# How a Small Helical Binder Meets a Bacterial Chemotaxis Transducer Domain

The target was a methyl-accepting chemotaxis sensory transducer from Bacteria, in a sequence that may be one domain of the protein. The binder was a minibinder of 67 residues. Every structure described here was predicted, and every verdict on binding was computed from such predictions; nothing was measured.

Target sequence: MEVTGEIKFTLLSQTDTEVTAEMPVQKGILNPFGIVHAGAMLWFADVAASVLVIGKTMPTEGMQGFPLAINLNANFTGNNKTGKFLAKSEFIKKGKTVSVVRTQVTDTDGKIIADVTTNHLLSS

Starting design: SEREDLFKIARYARENADDPKAFEKIKKLLEDFIKKYGFSVDLSDAKDLDMIFANMRALFFLIASRQ

Co-folded model of the target and the binder:
């Protein structure tokens, strides 16, 4: 599924140990029954986790070390037809070569929608 | 290209990071970039250069993931 200009990924905060973001429920990520596609949820979690792993390194020409997700495990525990989703990504392990990130996606009431663990390797 | 255009914005932002008058221009350049290439990033809540840089890093990831 492709995310369009009607879908808004909003980065809310970034620290050395945590990223938070939000994504509204919009038509571009819904199936015909008004349920958010699992792929859109994975995309949302992956972006938030990747921002955390990239950290505060400012991109430059010839930049190396973009994170590469080399493993992803996801548990989908809910879905919503309206509102917005909140993602919180935090390090399980921040390694020199491989980082492990947990991203929990909730609604605004704290209902858990997805719990995603990703492993990231610097790309070259 | 997307990558080249974003690198130009990132370089301008780094060179002007200490200029308080540059914030709005940098944000506008990035908003125009997002619109031109159809990225799903919303900058309306980005209120300082740290958040602008964070959003640029997200955009670099999104460009790389299109490969």
């Amino acid at each position: 599924m492709e995310v369009t200009g009607e879908i808004k990924f909003t980065l809310l905060s970034q620290t050395d140990t945590e990223v938070t973001a939000e994504m509204p429920v919009q038509k571009g990520i819904l199936n015909p029954f008004g349920i958010v596609h699992a792929g859109a949820m994975l995309w949302f979690a992956d972006v938030a986790a990747s921002v955390l792993v990239i950290g505060k390194t400012m991109p430059t020409e010839g930049m190396q070390g973009f994170p590469l997700a080399i493993n992803l495990n996801a548990n989908f525990t809910g879905n919503n037809k309206t509102g917005k989703f909140l993602a919180k990504s935090e390090f399980i392990k921040k390694g020199k070569t491989v980082s492990v990130v947990r991203t929990q996606v909730t609604d605004t009431d704290g209902k858990i929608i997805a719990d995603v663990t990703t492993n990231h390797l610097l790309s070259s | 290209s997307e990558r080249e255009d974003l690198f130009k914005i990132a370089r301008y932002a780094r060179e002007n990071a200490d200029d308080p008058k540059a914030f709005e221009k940098i944000k506008k350049l990035l908003e125009d970039f997002i619109k031109k290439y159809g990225f799903s990033v919303d900058l309306s809540d980005a209120k300082d250069l740290d958040m602008i840089f964070a959003n640029m890093r997200a955009l670099f990831f999104l460009i790389a993931s299109r490969q």

In its predicted pose, the starting design touched the target with two helices and a loop. Helix 1 lay over a target loop, where binder Phe7 packed on the target's Thr60 and Glu61, Arg11 formed a salt bridge with Glu61, and Arg14 rested on Met58 and Thr60. The binder's loop ran beside the target's Phe9, with Ser40 and Asp42 each pairing with it backbone to backbone. Helix 3 supplied the longest stretch of contact. Its Met51 and Asn55 packed on the target's Leu11, its Phe61 on Val47 and Ser50 of a target helix, and its Leu62 on Trp43. Near the middle of helix 3, the side chain of Arg57 hydrogen-bonded to the backbone of the target's Gly55. This was the first parent sequence, and each mutant below was compared with the parent sequence of its moment.

## Helix 1 and its neighbors across the interface

The first mutant carried four mutations: arginine 11 to histidine in helix 1, valine 41 to aspartate and aspartate 42 to glutamate in the loop, and phenylalanine 61 to methionine in helix 3. With these in place, the binder's engagement with the target was predicted to be severely impaired, and the parent sequence stood. In the parent, Arg11 bridged to the target's Glu61, Asp42 paired with Phe9, and Phe61 packed on Val47 and Ser50. The mutant could not be placed on the target with confidence, so its new contacts cannot be read. One possible contributor is the charge that aspartate 41 brought close to the nonpolar Phe9, but the four mutations were never separated.

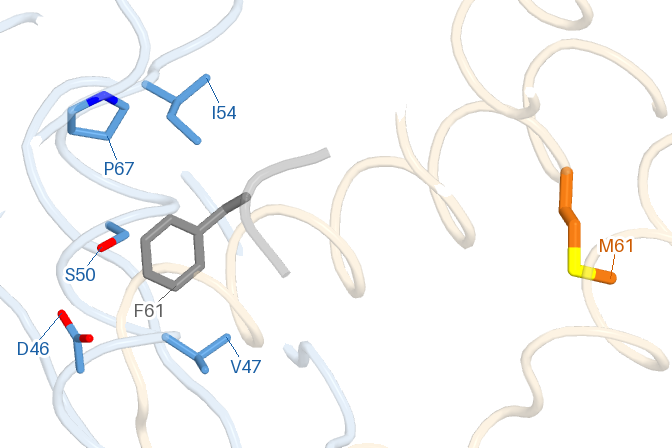
Phenylalanine 61 to methionine, laid onto the earlier design's pose, near the target's Val47 and Ser50, with the old side chain in gray, the new one in orange and the target's residues in blue. Dashes in these pictures mark polar contacts in a single prediction; only those that persist from model to model count as bonds in the text.

The next mutant combined phenylalanine 7 to isoleucine, arginine 11 to isoleucine and arginine 14 to methionine, all in helix 1, with methionine 56 to leucine in helix 3. Together they were modelled as making the binder neither more nor less potent, and the parent sequence was kept. Isoleucine 7 still packed on the target's Thr60 but no longer on Glu61, and isoleucine 11 had no lasting partner where Arg11 had held its salt bridge. Methionine 14 and leucine 56 both stayed on Met58. Elsewhere, the side chain of Arg3 gained a hydrogen bond to the backbone of Pro59, while Arg57 lost its packing there. New nonpolar contact around Met58 may have offset the lost salt bridge, though the set shows only the sum.

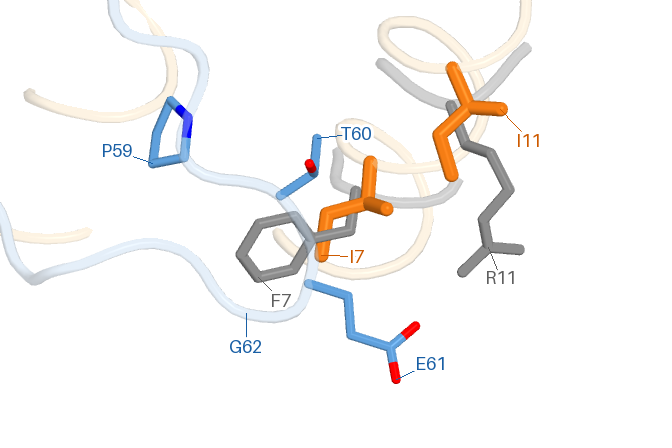
Phenylalanine 7 to isoleucine and arginine 11 to isoleucine, beside the target's Thr60 and Glu61.

## The loop beside Phe9

Serine 40 to glycine was a single mutation in the binder's loop. The change seemed to help, and by a large predicted margin, so this mutant became the new parent sequence. Serine 40 had packed on the target's Ile7 and paired with Phe9 through its backbone. Glycine gave up the side-chain contact but kept the backbone pairing. Nearby, Val41 now packed on Phe9, and the backbone of Asp42 gained a hydrogen bond to Thr10. The likely reason is size: with no side chain at position 40, the loop could settle more closely against the target.

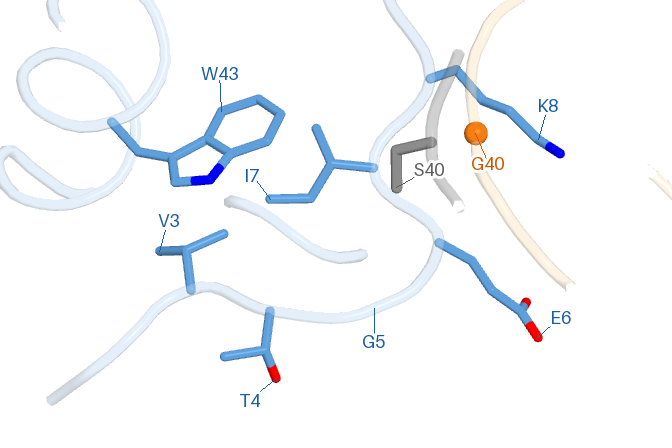
Serine 40 to glycine, in the binder's loop near the target's Gly5, Ile7 and Lys8.

## Helix 3 over Val47, Leu11 and Met58

Phenylalanine 61 to valine tested the helix 3 position facing the target's Val47 and Ser50. Set against the parent sequence, this mutant was predicted to bind about the same, and it was not carried forward. Valine kept its packing on Ser50 but lost Val47. At a distance, Phe7 gained contact with Glu61 and Arg57 lost its packing on Gln14. Valine is smaller than phenylalanine but still nonpolar, which probably explains why so little changed.

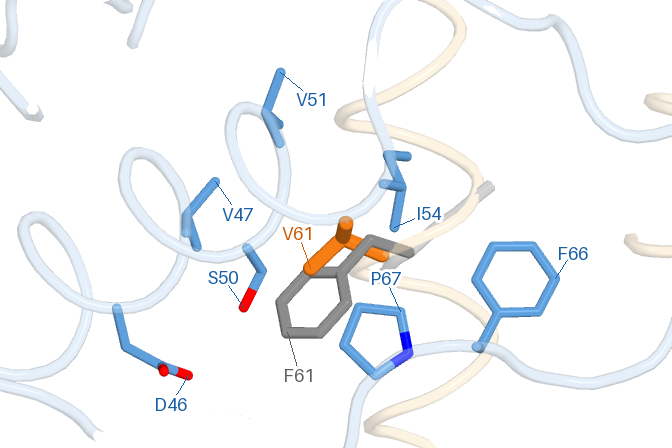
Phenylalanine 61 to valine, facing the target's Val47, Ser50 and Val51.

Alanine 58 to glutamine fell about one helical turn earlier, where the alanine packed on the target's Phe9 and Leu11. The verdict was that predicted binding went down, and steeply, so the parent sequence remained. Glutamine 58 had no reliable placement, which leaves its own contacts unknown. It is both larger and more polar than alanine, and either property would suit a tight spot between two nonpolar residues poorly.

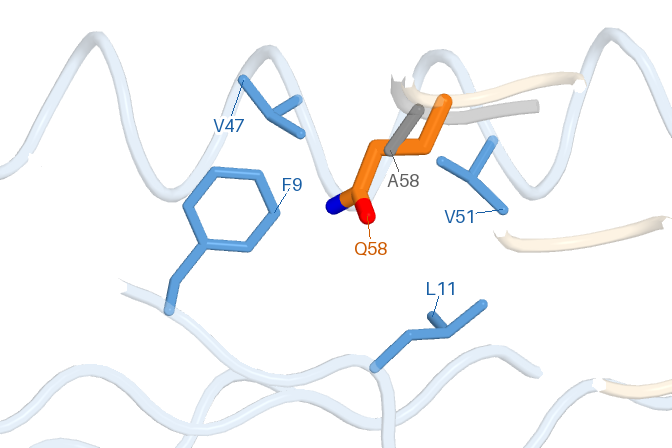
Alanine 58 to glutamine, near the target's Phe9, Leu11, Val47 and Val51.

Phenylalanine 53 to glycine removed a whole aromatic ring from helix 3. After this mutation the binder was expected to show parity in affinity with the parent sequence, which stayed in place. Phenylalanine 53 had packed on the target's Met58, and glycine left only a trace of that contact. Phe7 picked up Glu61, while Arg57 let go of Gln14. The inference is that the ring's contact with Met58 contributed little, perhaps because other binder residues also cover that methionine.

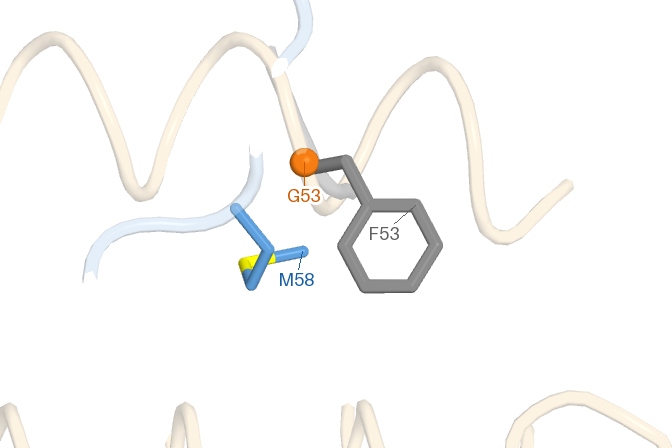
Phenylalanine 53 to glycine, beside the target's Met58.

## From the loop at Thr10 to the helix at Val47

Aspartate 45 to lysine reversed a charge in the loop, where the aspartate had sat close to the target's Glu22, a residue of like charge. This mutant was nevertheless predicted to engage the target about as well as the parent sequence, which was retained. Lysine 45 packed on Thr10 and formed a salt bridge with Glu22, but it also came near Lys84, another positive charge. Meanwhile the backbone bond from Asp42 to Thr10 disappeared, as did the bond from the side chain of Asn55 to the backbone of Leu11. The new attraction was probably balanced by these losses and by the repulsion from Lys84.

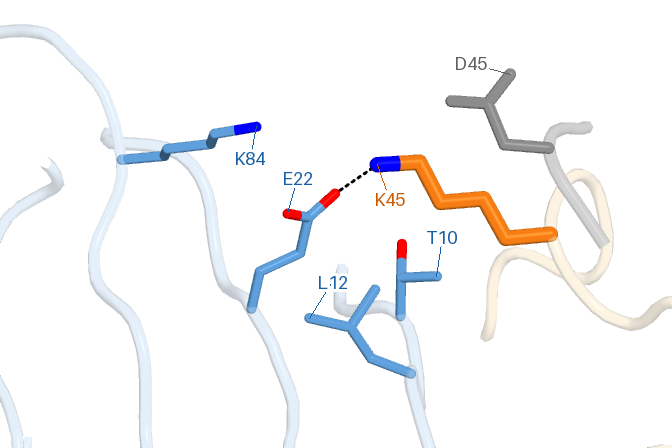
Aspartate 45 to lysine, among the target's Thr10, Glu22 and Lys84.

Phenylalanine 61 to lysine returned to the helix 3 position over Val47 and Ser50. It was modelled as rendering the binder plainly less potent, and the parent sequence was unchanged. Lysine 61 gained a salt bridge with the target's Asp46 and kept Ser50, but it lost its packing on Val47. Valine at this position had lost Val47 as well without any predicted penalty, so that contact alone cannot be the explanation. The more likely cause is the placing of a charge on a largely nonpolar surface, a cost that one salt bridge did not repay.

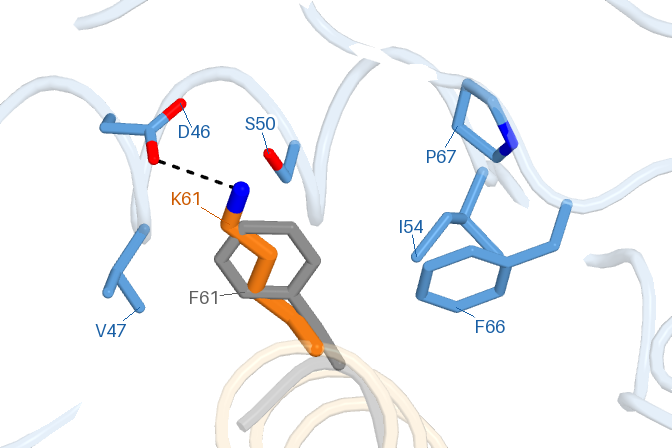
Phenylalanine 61 to lysine, near the target's Asp46, Val47 and Ser50.

Another mutant joined aspartate 42 to arginine in the loop with three mutations in helix 3: alanine 54 to valine, phenylalanine 61 to leucine and alanine 64 to isoleucine. The combined change seemed to hurt badly in the predictions, and none of it was kept. In the parent sequence, Asp42 held backbone bonds with Phe9 and Thr10, Ala54 packed on Leu11, and Ala64 packed on Phe66. The mutant had no trustworthy pose. Added bulk at the two alanines may have crowded the helix, and the reversed charge at position 42 may have mattered too, but the blame cannot be divided.

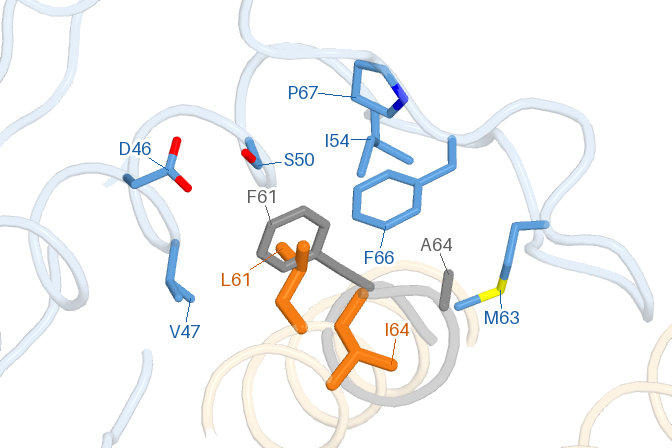
Phenylalanine 61 to leucine and alanine 64 to isoleucine, near the target's Val47, Ser50 and Phe66.

Phenylalanine 53 to tryptophan enlarged the ring above the target's Met58. Compared with the parent sequence, the mutant was predicted to bind the same, and it was set aside. Tryptophan 53 packed on Met58 just as phenylalanine had, and Phe7 gained Glu61. One nonpolar aromatic had replaced another, and the wider ring found no further partner on the target.

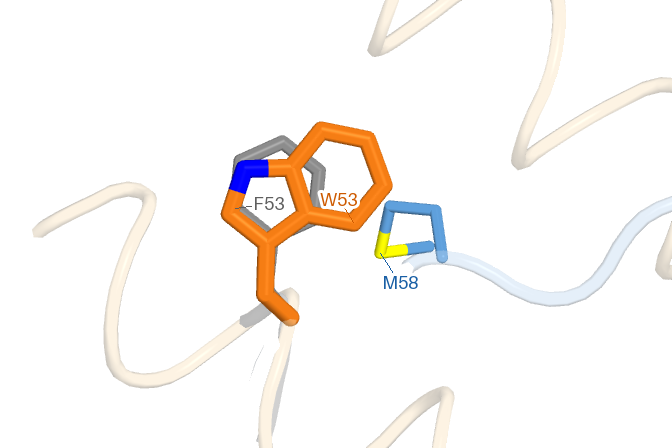
Phenylalanine 53 to tryptophan, beside the target's Met58.

Alanine 58 to valine tried a modest, nonpolar enlargement at the position facing Phe9 and Leu11. Predicted binding was down, clearly though less drastically than with glutamine, and the parent sequence held. Valine 58 stayed on Phe9 but exchanged Leu11 for Val51. Asp42 lost its backbone bond to Thr10, Asn55 its bond to the backbone of Leu11, and Arg57 its packing on Gln14. Since valine is nonpolar, size alone appears to be a problem here.

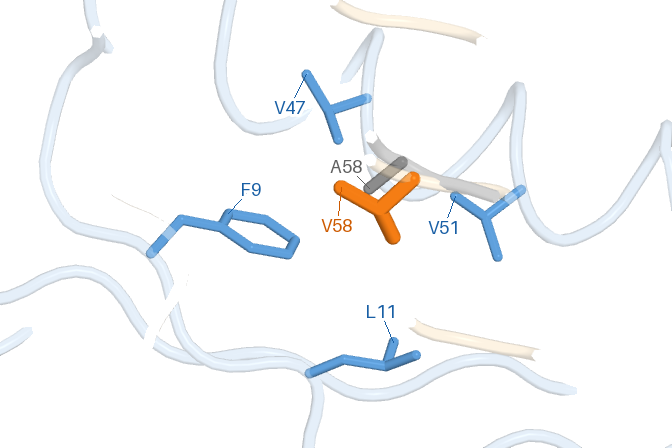
Alanine 58 to valine, near the target's Phe9, Leu11 and Val51.

## Arg57 on helix 3 and Asp42 in the loop

One mutant brought together arginine 14 to glutamine in helix 1 and methionine 51 to tryptophan, alanine 54 to tyrosine and arginine 57 to isoleucine in helix 3. It was expected to show a large loss in affinity relative to the parent sequence, which therefore stayed. The parent's Arg57 was a hub: its side chain hydrogen-bonded to Gln14 and to the backbone of Gly55 and Lys56. Met51 packed on Leu12 and Ala54 on Leu11, while Arg14 made only light contact. No dependable pose emerged for the mutant. Isoleucine cannot form arginine's side-chain hydrogen bonds, which may account for part of the loss, but two bulky aromatics arrived at the same time.

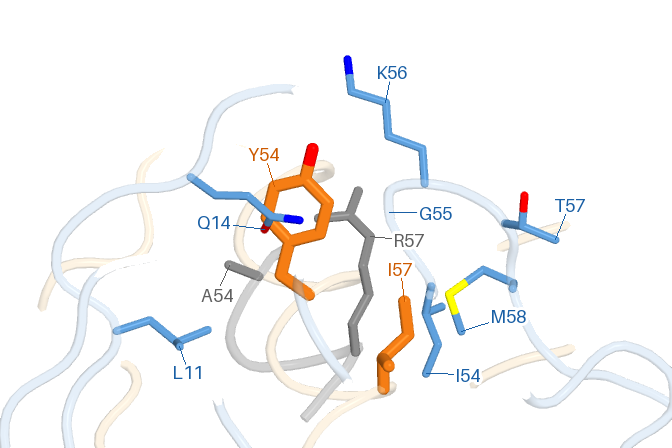
Arginine 57 to isoleucine and alanine 54 to tyrosine, near the target's Leu11, Gln14, Gly55 and Lys56.

Aspartate 42 to serine changed one loop residue beside the target's Phe9 and Thr10. With it, engagement with the target was predicted to be strongly impaired, and the parent sequence was kept. Serine 42 preserved the backbone pairing with Phe9 and packed on Thr10, but the backbone bond to Thr10 was gone. Asn55 lost its bond to the backbone of Leu11, and Arg57 lost its contacts with Gln14. The lysine 45 mutant had also lost the Thr10 and Leu11 bonds without a predicted penalty, so these contacts do not fully explain the drop. The loss of aspartate's negative charge is a plausible contributor.

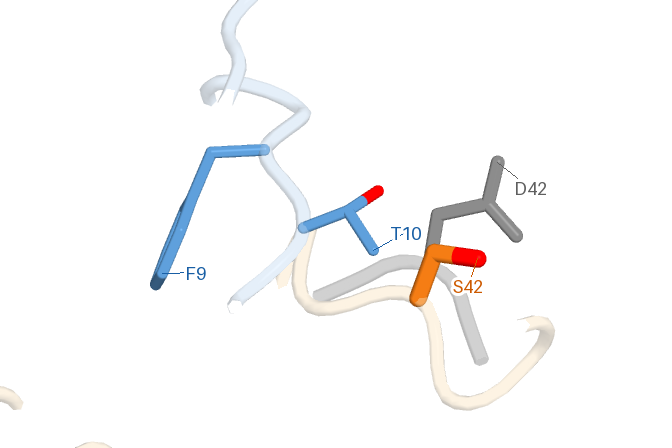
Aspartate 42 to serine, beside the target's Phe9 and Thr10.

Aspartate 42 to leucine put a nonpolar side chain at the same loop position. It was modelled as making the binder far less potent, and the parent sequence did not change. The pose was too uncertain to show what became of the backbone bonds to Phe9 and Thr10. Like serine, leucine lacks aspartate's charge, which fits the same inference.

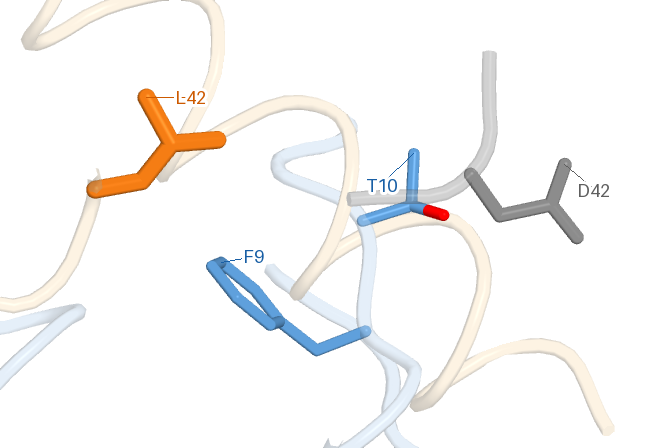
Aspartate 42 to leucine, laid onto the earlier design's pose, beside the target's Phe9 and Thr10.

## From Met58 to Trp43

Alanine 10 to serine was a small mutation in helix 1. It seemed to do nothing to predicted binding, and the parent sequence stayed. Alanine 10 had only grazed the target's Met58, and serine did the same. The two side chains are close in size, and neither had much contact to lose.

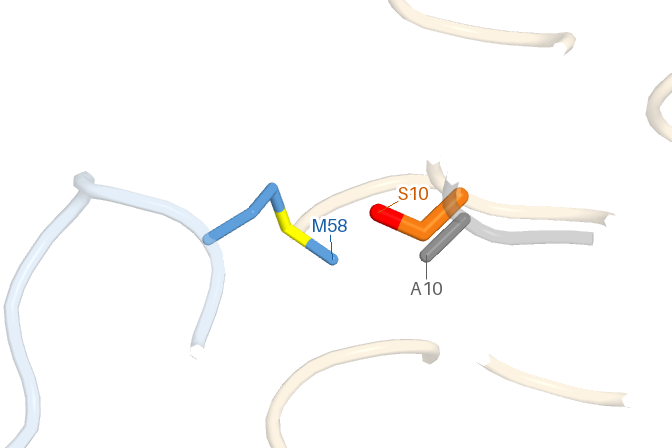
Alanine 10 to serine, beside the target's Met58.

A further mutant combined isoleucine 9 to leucine and arginine 14 to glutamate in helix 1 with phenylalanine 61 to valine and serine 65 to glutamine in helix 3. Against the parent sequence, this mutant was predicted to bind more tightly, by a plain margin, and it became the new parent. Glutamine 65 formed a hydrogen bond with the target's Trp43, where serine had reached nothing. Glutamate 14 packed on Met58, valine 61 held both Val47 and Ser50, and residue 9 had no steady contact before or after. Ala10 also packed on Met58, and Phe7 reached Glu61. Valine 61 alone had been neutral, so the predicted gain probably came from the other mutations or from the combination. The new bond to Trp43 is one candidate.

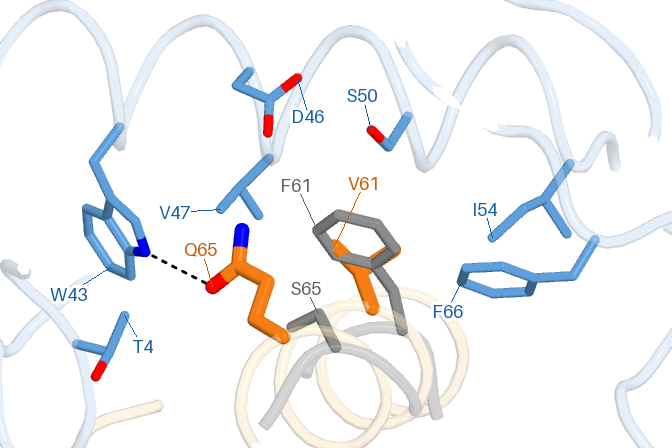
Phenylalanine 61 to valine and serine 65 to glutamine, near the target's Trp43, Val47 and Ser50.

Leucine 62 to glutamine altered the helix 3 residue that packed on both Phe9 and Trp43 of the target. The verdict was a steep fall in predicted binding, and the mutation was dropped. Glutamine 62 kept Trp43 but lost Phe9. Val41 also came away from Phe9, and Asp42 lost its backbone bond to Thr10. A new backbone pairing between Gly38 and the target's Glu6 did not make up for this. A polar amide was probably a poor substitute for leucine between two aromatic residues.

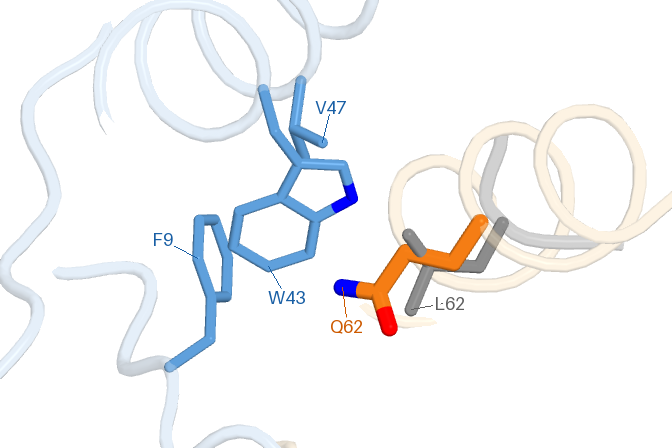
Leucine 62 to glutamine, near the target's Phe9, Trp43 and Val47.

The next mutant took phenylalanine 7 to glutamate, alanine 10 to arginine and glutamate 14 to phenylalanine in helix 1, together with arginine 57 to tyrosine in helix 3. After these mutations the binder was expected to show a large loss in affinity, and the parent sequence was retained. That parent had Phe7 on Pro59, Thr60 and Glu61, Ala10 and Glu14 on Met58, and Arg57 bonded to Gln14, Gly55 and Lys56. The mutant's pose was not reliable enough to compare. Glutamate 7 would bring a negative charge toward the target's Glu61, a possible source of repulsion, but no single mutation can be held responsible.

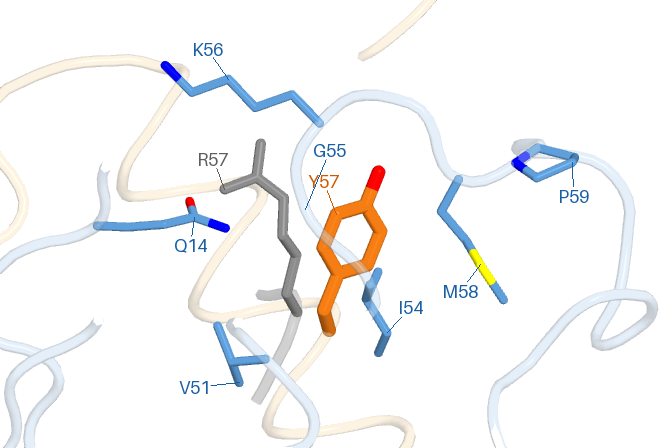
Arginine 57 to tyrosine, near the target's Gln14, Gly55, Lys56 and Met58.

## The complete design

The best design overall was the mutant carrying leucine 9, glutamate 14, valine 61 and glutamine 65 on top of glycine 40. It was predicted to bind far better than the starting design.

Final design: SEREDLFKLARYAEENADDPKAFEKIKKLLEDFIKKYGFGVDLSDAKDLDMIFANMRALFVLIAQRQ

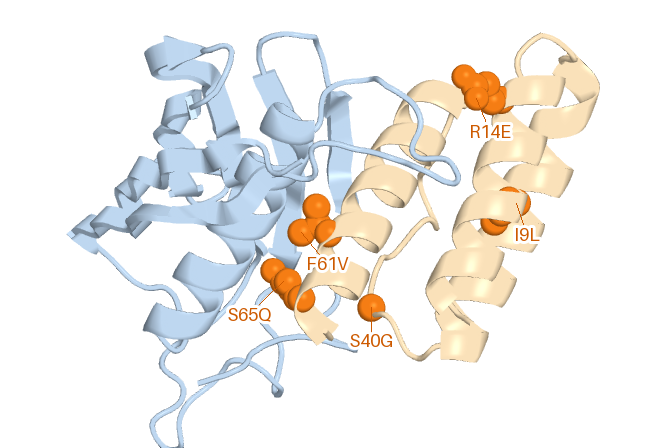
The whole final complex, with the target in pale blue, the binder in pale orange and the side chains that differ from the start as orange spheres.

## What this target wants from a binder

The predictions favor a close-fitting loop beside the target's Phe9 and Thr10. Glycine suited position 40 much better than serine, and aspartate is best kept at position 42: serine and leucine each carried a large predicted cost alone, and glutamate and arginine appeared only in mutants that fared badly as a whole.

On helix 3, position 58 favors a small alanine against Phe9 and Leu11, and position 62 a nonpolar leucine between Phe9 and Trp43. Position 61, over Val47 and Ser50, accepted phenylalanine or valine equally but not lysine, even with a salt bridge. Arginine 57 bonds to Gln14 and to the backbone of Gly55 and Lys56, so it is prudent to keep, though it was replaced only alongside other residues. Glutamine 65, with its bond to Trp43, is promising but equally untested alone.

Contacts around Met58 were more forgiving. Position 53 took phenylalanine, tryptophan or glycine with no predicted difference, and position 10 took alanine or serine. What the predictions warn against is added bulk at alanine 58, polar or charged groups on the nonpolar surface that positions 58, 61 and 62 cover, and the loss of aspartate 42. They also show that a new salt bridge, as at positions 45 and 61, need not bring any predicted gain in affinity.